# Side-chain swaps in a minibinder against a pepsin inhibitor-3-like protein

The target is a pepsin inhibitor-3-like repeated domain-containing protein from *Bursaphelenchus*.

Target sequence: MSTTYSYFFASTVVLAVVTAQYYNAGSMTGIGCVITGDKLFSHGNYIRDLKEDEVKDLNKYREELTVFQKAIGEAYAQADIYNGTAAVLPTLPPRPTIPSFCTGNETTLYVLGSCTVQNHKVYVSGKFARELNDDEKDKLYEFNKKLAENQAYVAEAENETNSTMTETPVAPPEVPTLDFCTEF

Starting minibinder: MEELPIEFYIEYKDKLYLVDGIVVYYEETGESDIYVDYVLDENGNKLSEEETEKVMAEALDILP

Structure prediction before any mutation:
């Protein structure tokens, strides 16, 4: 009973705000970037202990996410008040940036069919199989580099007001295929 | 309840997709929900809502 109020508040807000983009994972555990007693876990794998500054960064992100969700609700409430003045859509704040220790080589999971890769380690059926060799690490680096270039190109094209976006939709460079799992 | 970031690549129809979002854990029920901020294809383009649902349905079946 002691946790009832927190549960009801969080459940109500979450369900109301993001039903179109939310997905029930059922009783899956350990998905995502999880902190337990200063230990960083990602997708069920222990990664390392967090530094004190990183714990502060995670708490800051949680606060920013709460503020963001509240700002979304307030923006829509204000739009309702001014609806008769042709205010069609509210201006929404940007989402908080994911903490860097949850998006780097250590934590990002690559689900590649018959195996997964995380922190330069290959896992088959949840069991460590091997590390990436130097050529495979280079290939992963090139993959991430080209994907980041593609993402930046698209983001710039979307944000430019003087853009000639219709003039030259140049196909981005092809991203290397990650073939780390072919032997499994 | 705990809200944490999540990021992963998942192979769907022989292509990789980047999923970014948050996961919400409900301690009392042991359940979790994934809130997707976006899914990007290899070209950096955001998927539509319909395309995102297809990729996420695959992801929820095969995530370790």
């Amino acid at each position: 009973m002691s946790t009832t109020y927190s549960y009801f508040f969080a459940s109500t807000v979450v369900l109301a705000v993001v039903t179109a983009q939310y997905y029930n994972a059922g009783s899956m555990t350990g998905i995502g970037c999880v902190i337990t007693g200063d230990k960083l876990f990602s997708h069920g794998n222990y990664i390392r202990d967090l530094k004190e500054d990183e714990v502060k960064d995670l708490n800051k992100y949680r606060e920013e996410l709460t503020v963001f969700q509240k700002a979304i609700g307030e923006a829509y409430a204000q739009a309702d008040i001014y609806n008769g003045t042709a205010a069609v859509l509210p201006t929404l704040p940007p989402r908080p940036t994911i903490p860097s220790f949850c998006t780097g080589n250590e934590t990002t999971l690559y689900v590649l069919g018959s195996c997964t890769v995380q922190n330069h380690k290959v896992y088959v059926s949840g069991k460590f199989a091997r590390e990436l060799n130097d050529d495979e690490k280079d290939k992963l680096y090139e993959f991430n580099k080209k994907l980041a270039e593609n993402q930046a190109y698209v983001a710039e094209a979307e944000n430019e007001t003087n853009s000639t976006m219709t003039e030259t939709p140049v196909a981005p460079p092809e991203v290397p295929t990650l073939d780390f799992c072919t032997e499994f | 309840m705990e809200e944490l970031p999540i990021e992963f690549y998942i192979e769907y129809k022989d292509k990789l997709y980047l999923v970014d979002g948050i996961v919400v854990y409900y301690e009392e029920t042991g359940e979790s929900d994934i809130y997707v901020d976006y899914v990007l294809d290899e070209n950096g383009n955001k998927l539509s809502e319909e395309e995102t649902e297809k990729v996420m349905a695959e992801a929820l079946d095969i995530l370790p």

All structures and binding effects described here are inferred by computation, not observed in experiments.

## The first two strands and the helix

Tyr25Asn is predicted to be tolerated. On the binder's second strand, Tyr25 only grazes target Thr29, and the smaller asparagine has no lasting partner. The ring probably contributes little here, and the starting design remains the running best.

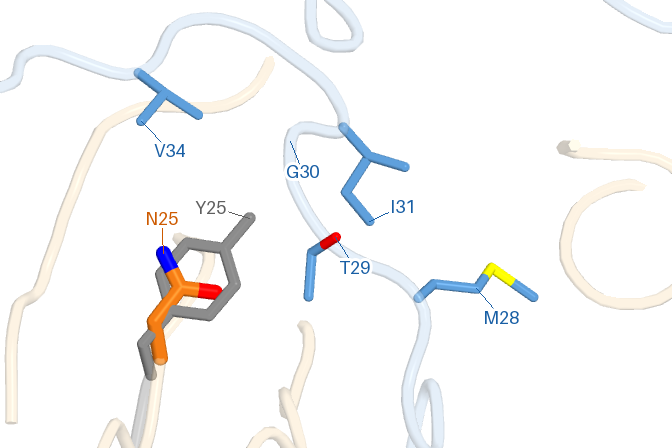
Tyr25Asn, with the old side chain in gray, the new one in orange, and target Met28, Thr29, Gly30 and Ile31 in blue. Throughout, dashed lines are the polar contacts of just the one model drawn; some don't hold up in repeat predictions, and the text doesn't count them.

With Asp20Gln, predicted affinity is higher. Both side chains merely brush target Ile98 from the second strand, while a salt bridge and a hydrogen bond disappear elsewhere, so the contacts do not explain the gain. Removing a charge beside a hydrophobic residue may help. This variant becomes the running best.

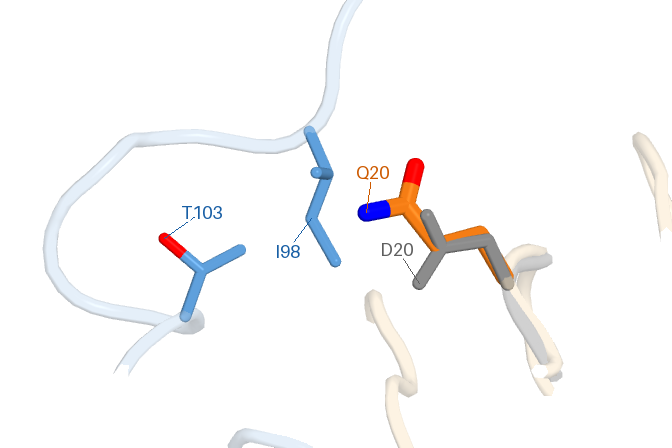
Asp20Gln with target Ile98 and Thr103.

Tyr9Val/Glu49Pro/Glu53Asp outperforms the running best in silico. On the first strand, valine, a good strand former, keeps the backbone hydrogen bonds to target Leu109 and Val111. It still rests against target Tyr110 and Phe143 but no longer reaches Thr108 or Leu147, and binder Leu18 now meets the latter. In the helix, Pro49 gains a backbone hydrogen bond to target Gln21, and Asp53 hydrogen-bonds to target Gln21 and Tyr23, where glutamate simply leaned on Tyr23. No single swap can be credited, and all three are carried forward.

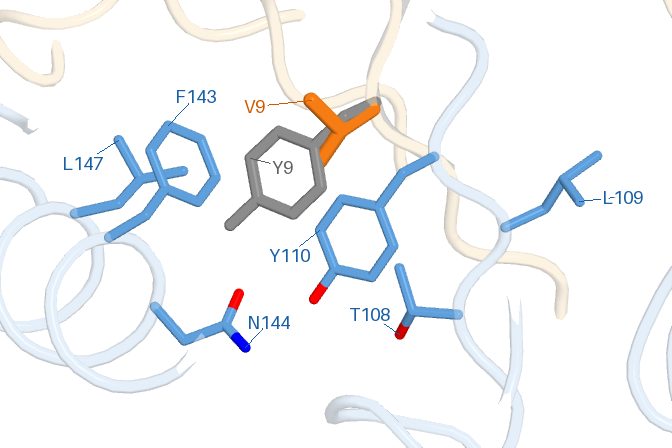
Tyr9Val with target Thr108, Tyr110, Phe143 and Leu147.

The reversion Pro49Glu leaves predicted affinity about the same. The hydrogen bond to target Gln21 gives way to faint contact with Val18 and Ala20. This suggests that the preceding gain comes from Val9, Asp53 or both. Pro49 stays.

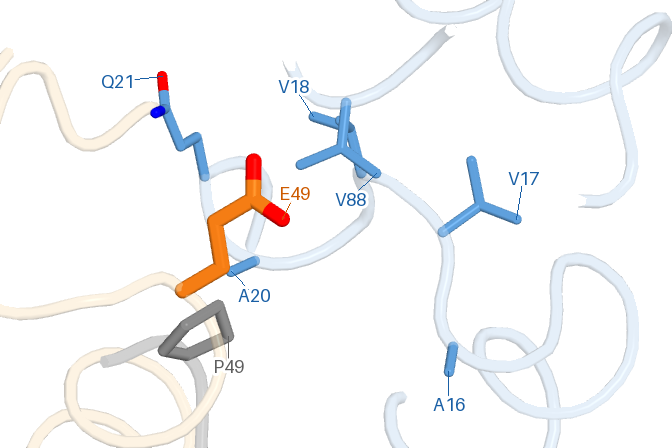
Pro49Glu with target Val18, Ala20 and Gln21.

## The strands that pair with the target

Ser32Glu performs on a par with the running best in silico. This third-strand position pairs with target Ala25 and Gly26 through its backbone, which glutamate does too. A further hydrogen bond simply moves from the target's backbone at Met28 to Gly30. Serine is retained.

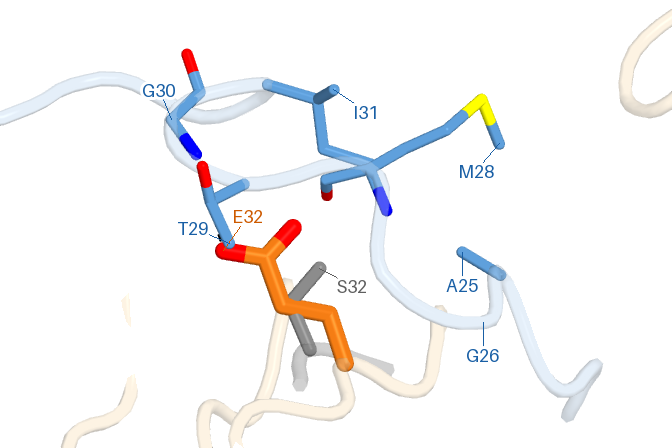
Ser32Glu with target Ala25, Gly26, Met28 and Gly30.

Glu7Arg is expected to enhance affinity. Arginine preserves the first strand's contacts with target Thr103, Thr108 and Leu109. It adds a hydrogen bond to the backbone of Thr103, and its own backbone bonds to target His43. A long side chain rich in hydrogen-bond donors suits a loop's exposed carbonyls, which may explain the gain, along with a new salt bridge from binder Glu3 to target Arg95. Although binder Glu11 loses its backbone pairing with target Val111, Arg7 joins the running best.

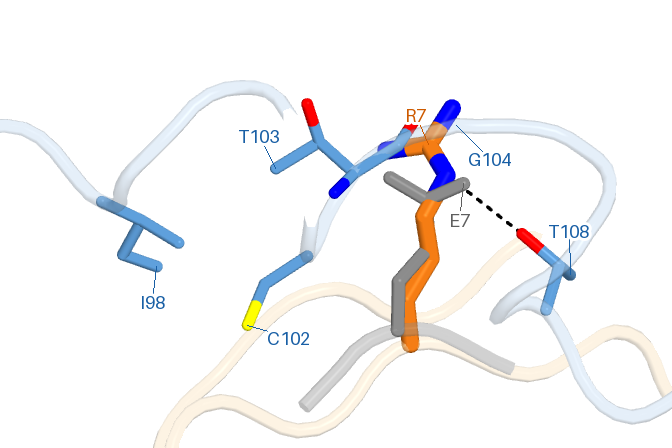
Glu7Arg with target Cys102, Thr103, Gly104 and Thr108.

Ile6His/Tyr35Ile/Asn43Tyr is predicted to be damaging. Binder Ile6 nestles among target Ile31, Gly32 and His43, whereas histidine keeps only His43, adding a hydrogen bond to it. Ile35 still meets target Tyr22, and Tyr43 reaches from the binder's loop to target Pro172, but binder Tyr25 loses contacts it has by now formed with target Thr29 through Ile31. Poorer hydrophobic packing at position 6 is a plausible cause, though the swaps are not separated. None is kept.

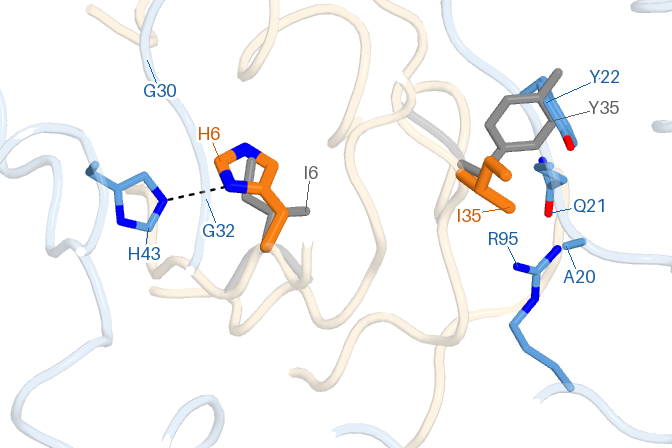
Ile6His and Tyr35Ile with target Tyr22, Gly32, His43 and Arg95.

## Around target Tyr23 and Ile98

Thr52Ile is about level by the score. The helix residue trades target Gln21 for Tyr23, whose ring suits a nonpolar neighbor, while binder Tyr25 loses its hydrogen bonds to the target's backbone. The exchange appears to bring no net benefit, so threonine stays.

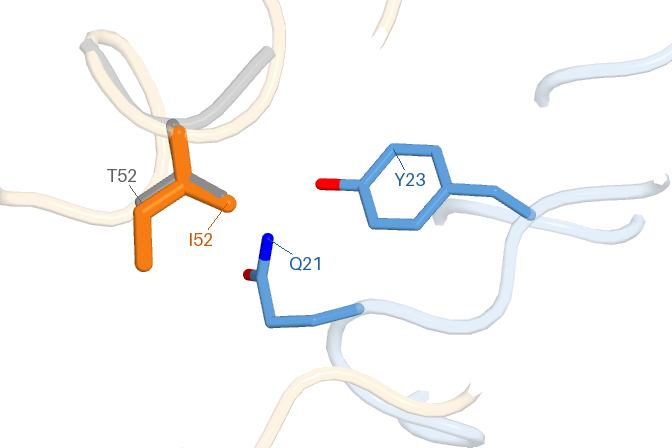
Thr52Ile with target Gln21 and Tyr23.

Asp37Met is predicted to be advantageous. Asp37, on the third strand, forms a salt bridge with target Arg95 in the starting design but has no stable partner in the running best. Flexible, nonpolar methionine settles against target Ile98, probably replacing an idle charge with useful hydrophobic contact. Elsewhere, binder Glu3 and Thr52 pick up target Leu65 and Tyr23, respectively, and binder Tyr25 disengages. Met37 is carried forward.

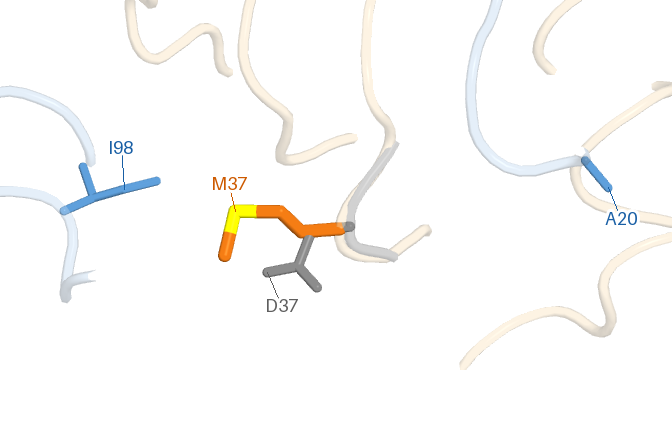
Asp37Met with target Ala20 and Ile98.

## Around target Leu112 and Pro172

Predicted affinity hardly moves with Phe8Leu/Glu11Leu/Leu16Tyr. Leu8 keeps the contact with target Leu109, and Leu11 restores backbone pairing with target Val111 while touching Leu112. On the second strand, Tyr16 retains target Phe143 and Leu178, adds Leu112 and Val175, and hydrogen-bonds to the Leu178 backbone. Contacts lost at binder Ile6, Arg7 and Leu18 may offset these gains. The running best is unchanged.

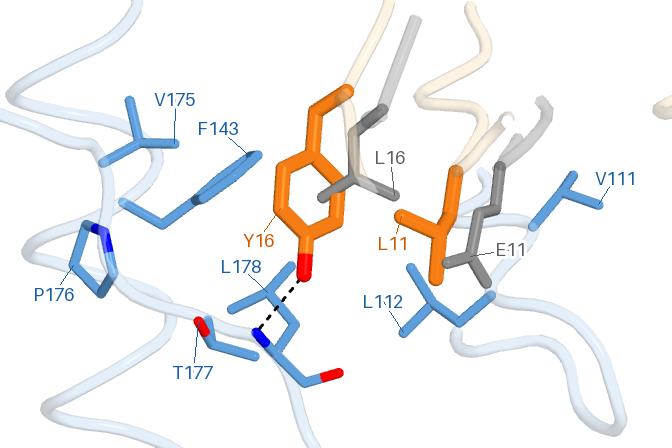
Leu16Tyr and Glu11Leu with target Val111, Leu112, Phe143, Val175 and Leu178.

Asn43Lys is expected to be neutral for affinity. Either side chain only skims target Asn150 and Pro172 from the binder's loop, so the added charge seems to find no partner. Asparagine remains.

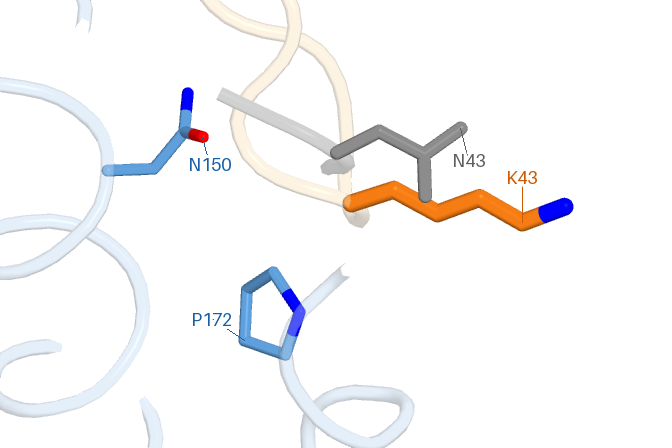
Asn43Lys with target Asn150 and Pro172.

Glu11Asn roughly matches the running best in silico and is not adopted. Asparagine turns the first strand's glancing contact with target Val111 into a backbone hydrogen bond, but that bond alone appears to add little.

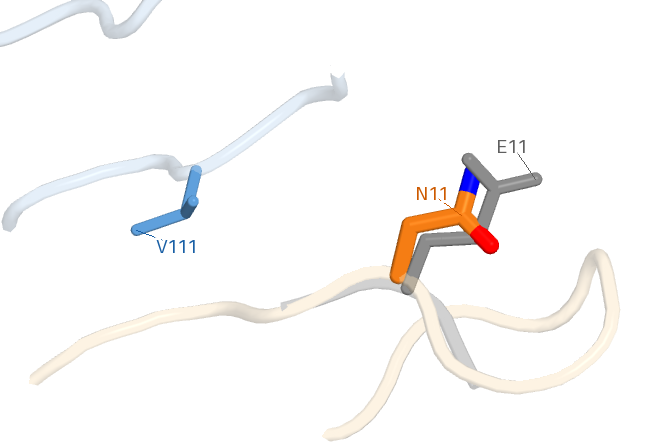
Glu11Asn with target Val111.

Glu11Val is predicted to be tolerated, with no gain. In place of glutamate's light touch on target Val111, valine lies against Leu112. Neither nonpolar contact nor backbone pairing seems limiting at this position, and Glu11 stays.

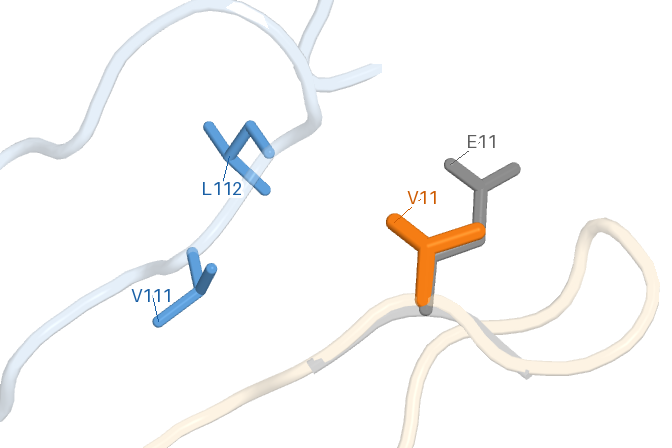
Glu11Val with target Val111 and Leu112.

## The second and third strands and the loops

Val36Thr makes little difference to predicted affinity. Threonine is branched like valine and preserves the third strand's backbone pairing with target Gln21 and its contact with Tyr23. Its extra hydrogen bond to the Gln21 backbone may only repay the cost of taking a hydroxyl out of water. Valine is retained.

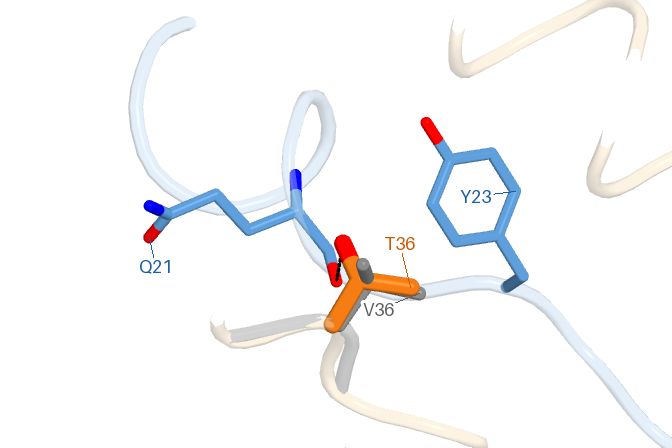
Val36Thr with target Gln21 and Tyr23.

Leu18Tyr underperforms in silico and is dropped. Both residues reach from the second strand to Leu147 on a target helix, and binder Ile34 even gains contact with target Ile31, so the contacts leave the loss unexplained. The larger, more polar ring may fit this spot less well.

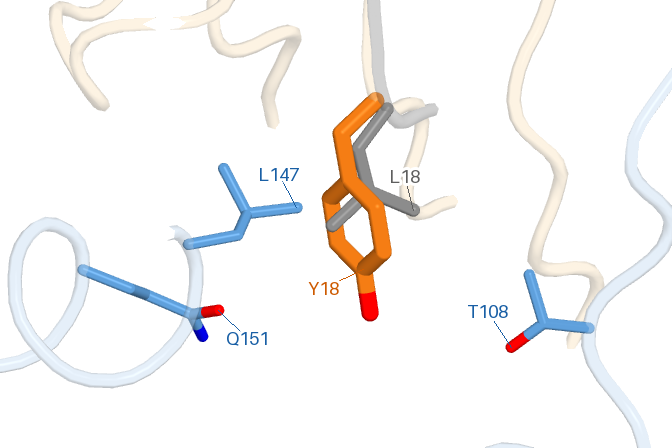
Leu18Tyr with target Thr108, Leu147 and Gln151.

By the score, Met1Pro/Val39Ala/Asn43Lys is comparable to the running best. Pro1 makes a backbone hydrogen bond to target Gln69, which methionine only brushes. Binder position 39 has no lasting target contact either way, and Lys43 stays at the fringe, near target Asn150 and Val154. These peripheral swaps are not kept.

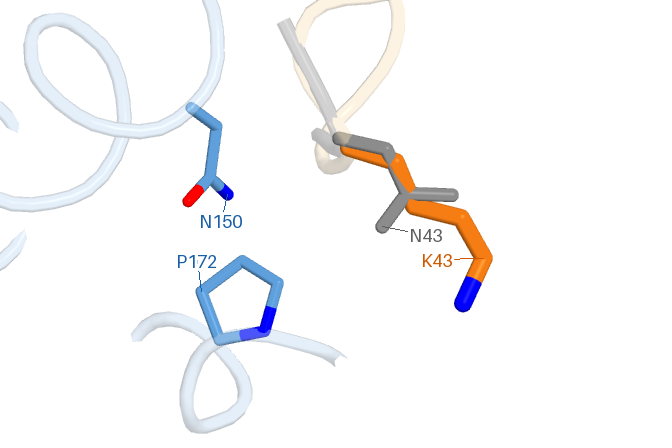
Asn43Lys from the combined variant, with target Asn150 and Pro172.

With Asn45Ser, predicted affinity is essentially unchanged. This loop residue goes from having no stable partner to grazing target Val154, probably too lightly to matter. Asparagine stays.

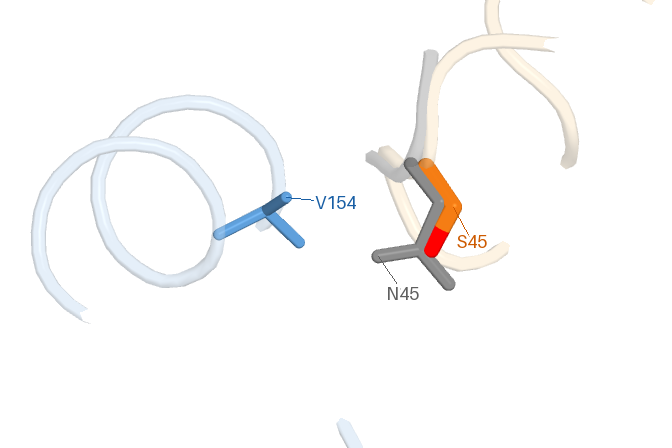
Asn45Ser with target Val154.

## The whole interface

The overall best design carries Glu7Arg/Tyr9Val/Asp20Gln/Asp37Met/Glu49Pro/Glu53Asp. It is far superior to the start by the score, and its interface is predicted with confidence.

Final minibinder: MEELPIRFVIEYKDKLYLVQGIVVYYEETGESDIYVMYVLDENGNKLSPEETDKVMAEALDILP

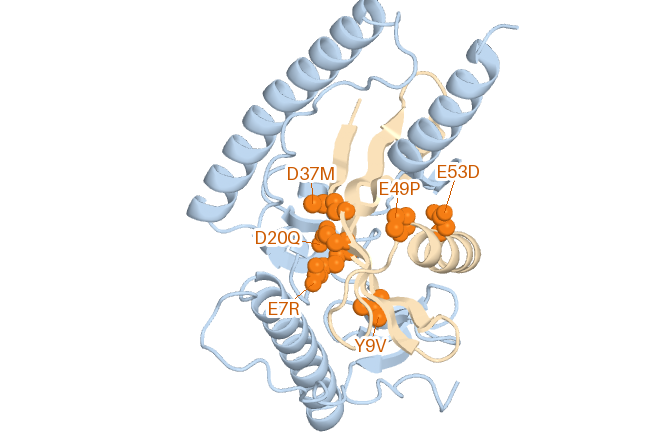
The final complex, with the target in pale blue, the binder in pale orange and side chains that differ from the start as orange spheres.

The predictions favor a binder that pairs backbones with the target along two strands: binder positions 5, 7 and 9 with target Cys33, Leu109 and Val111, and positions 32, 34 and 36 with the target's stretch from Gln21 to Gly26. On that frame, they favor a long hydrogen-bond donor, arginine, at position 7, and uncharged Gln20 and Met37 against target Ile98. Compact Val9 beside target Tyr110 and Phe143 is favored in combination with Asp53, a hydrogen-bond acceptor for target Tyr23.

Position 18 fares better with leucine against target Leu147 than with tyrosine. The predictions also argue against combining His6, Ile35 and Tyr43, so keeping nonpolar Ile6 and aromatic Tyr35 is the cautious choice. Removing acidic residues is no general recipe, since it makes little difference at positions 11 and 49. The modelled interface benefits where the replacement complements the nearby surface, with hydrogen-bond donors by target Thr103 and no negative charge beside target Ile98.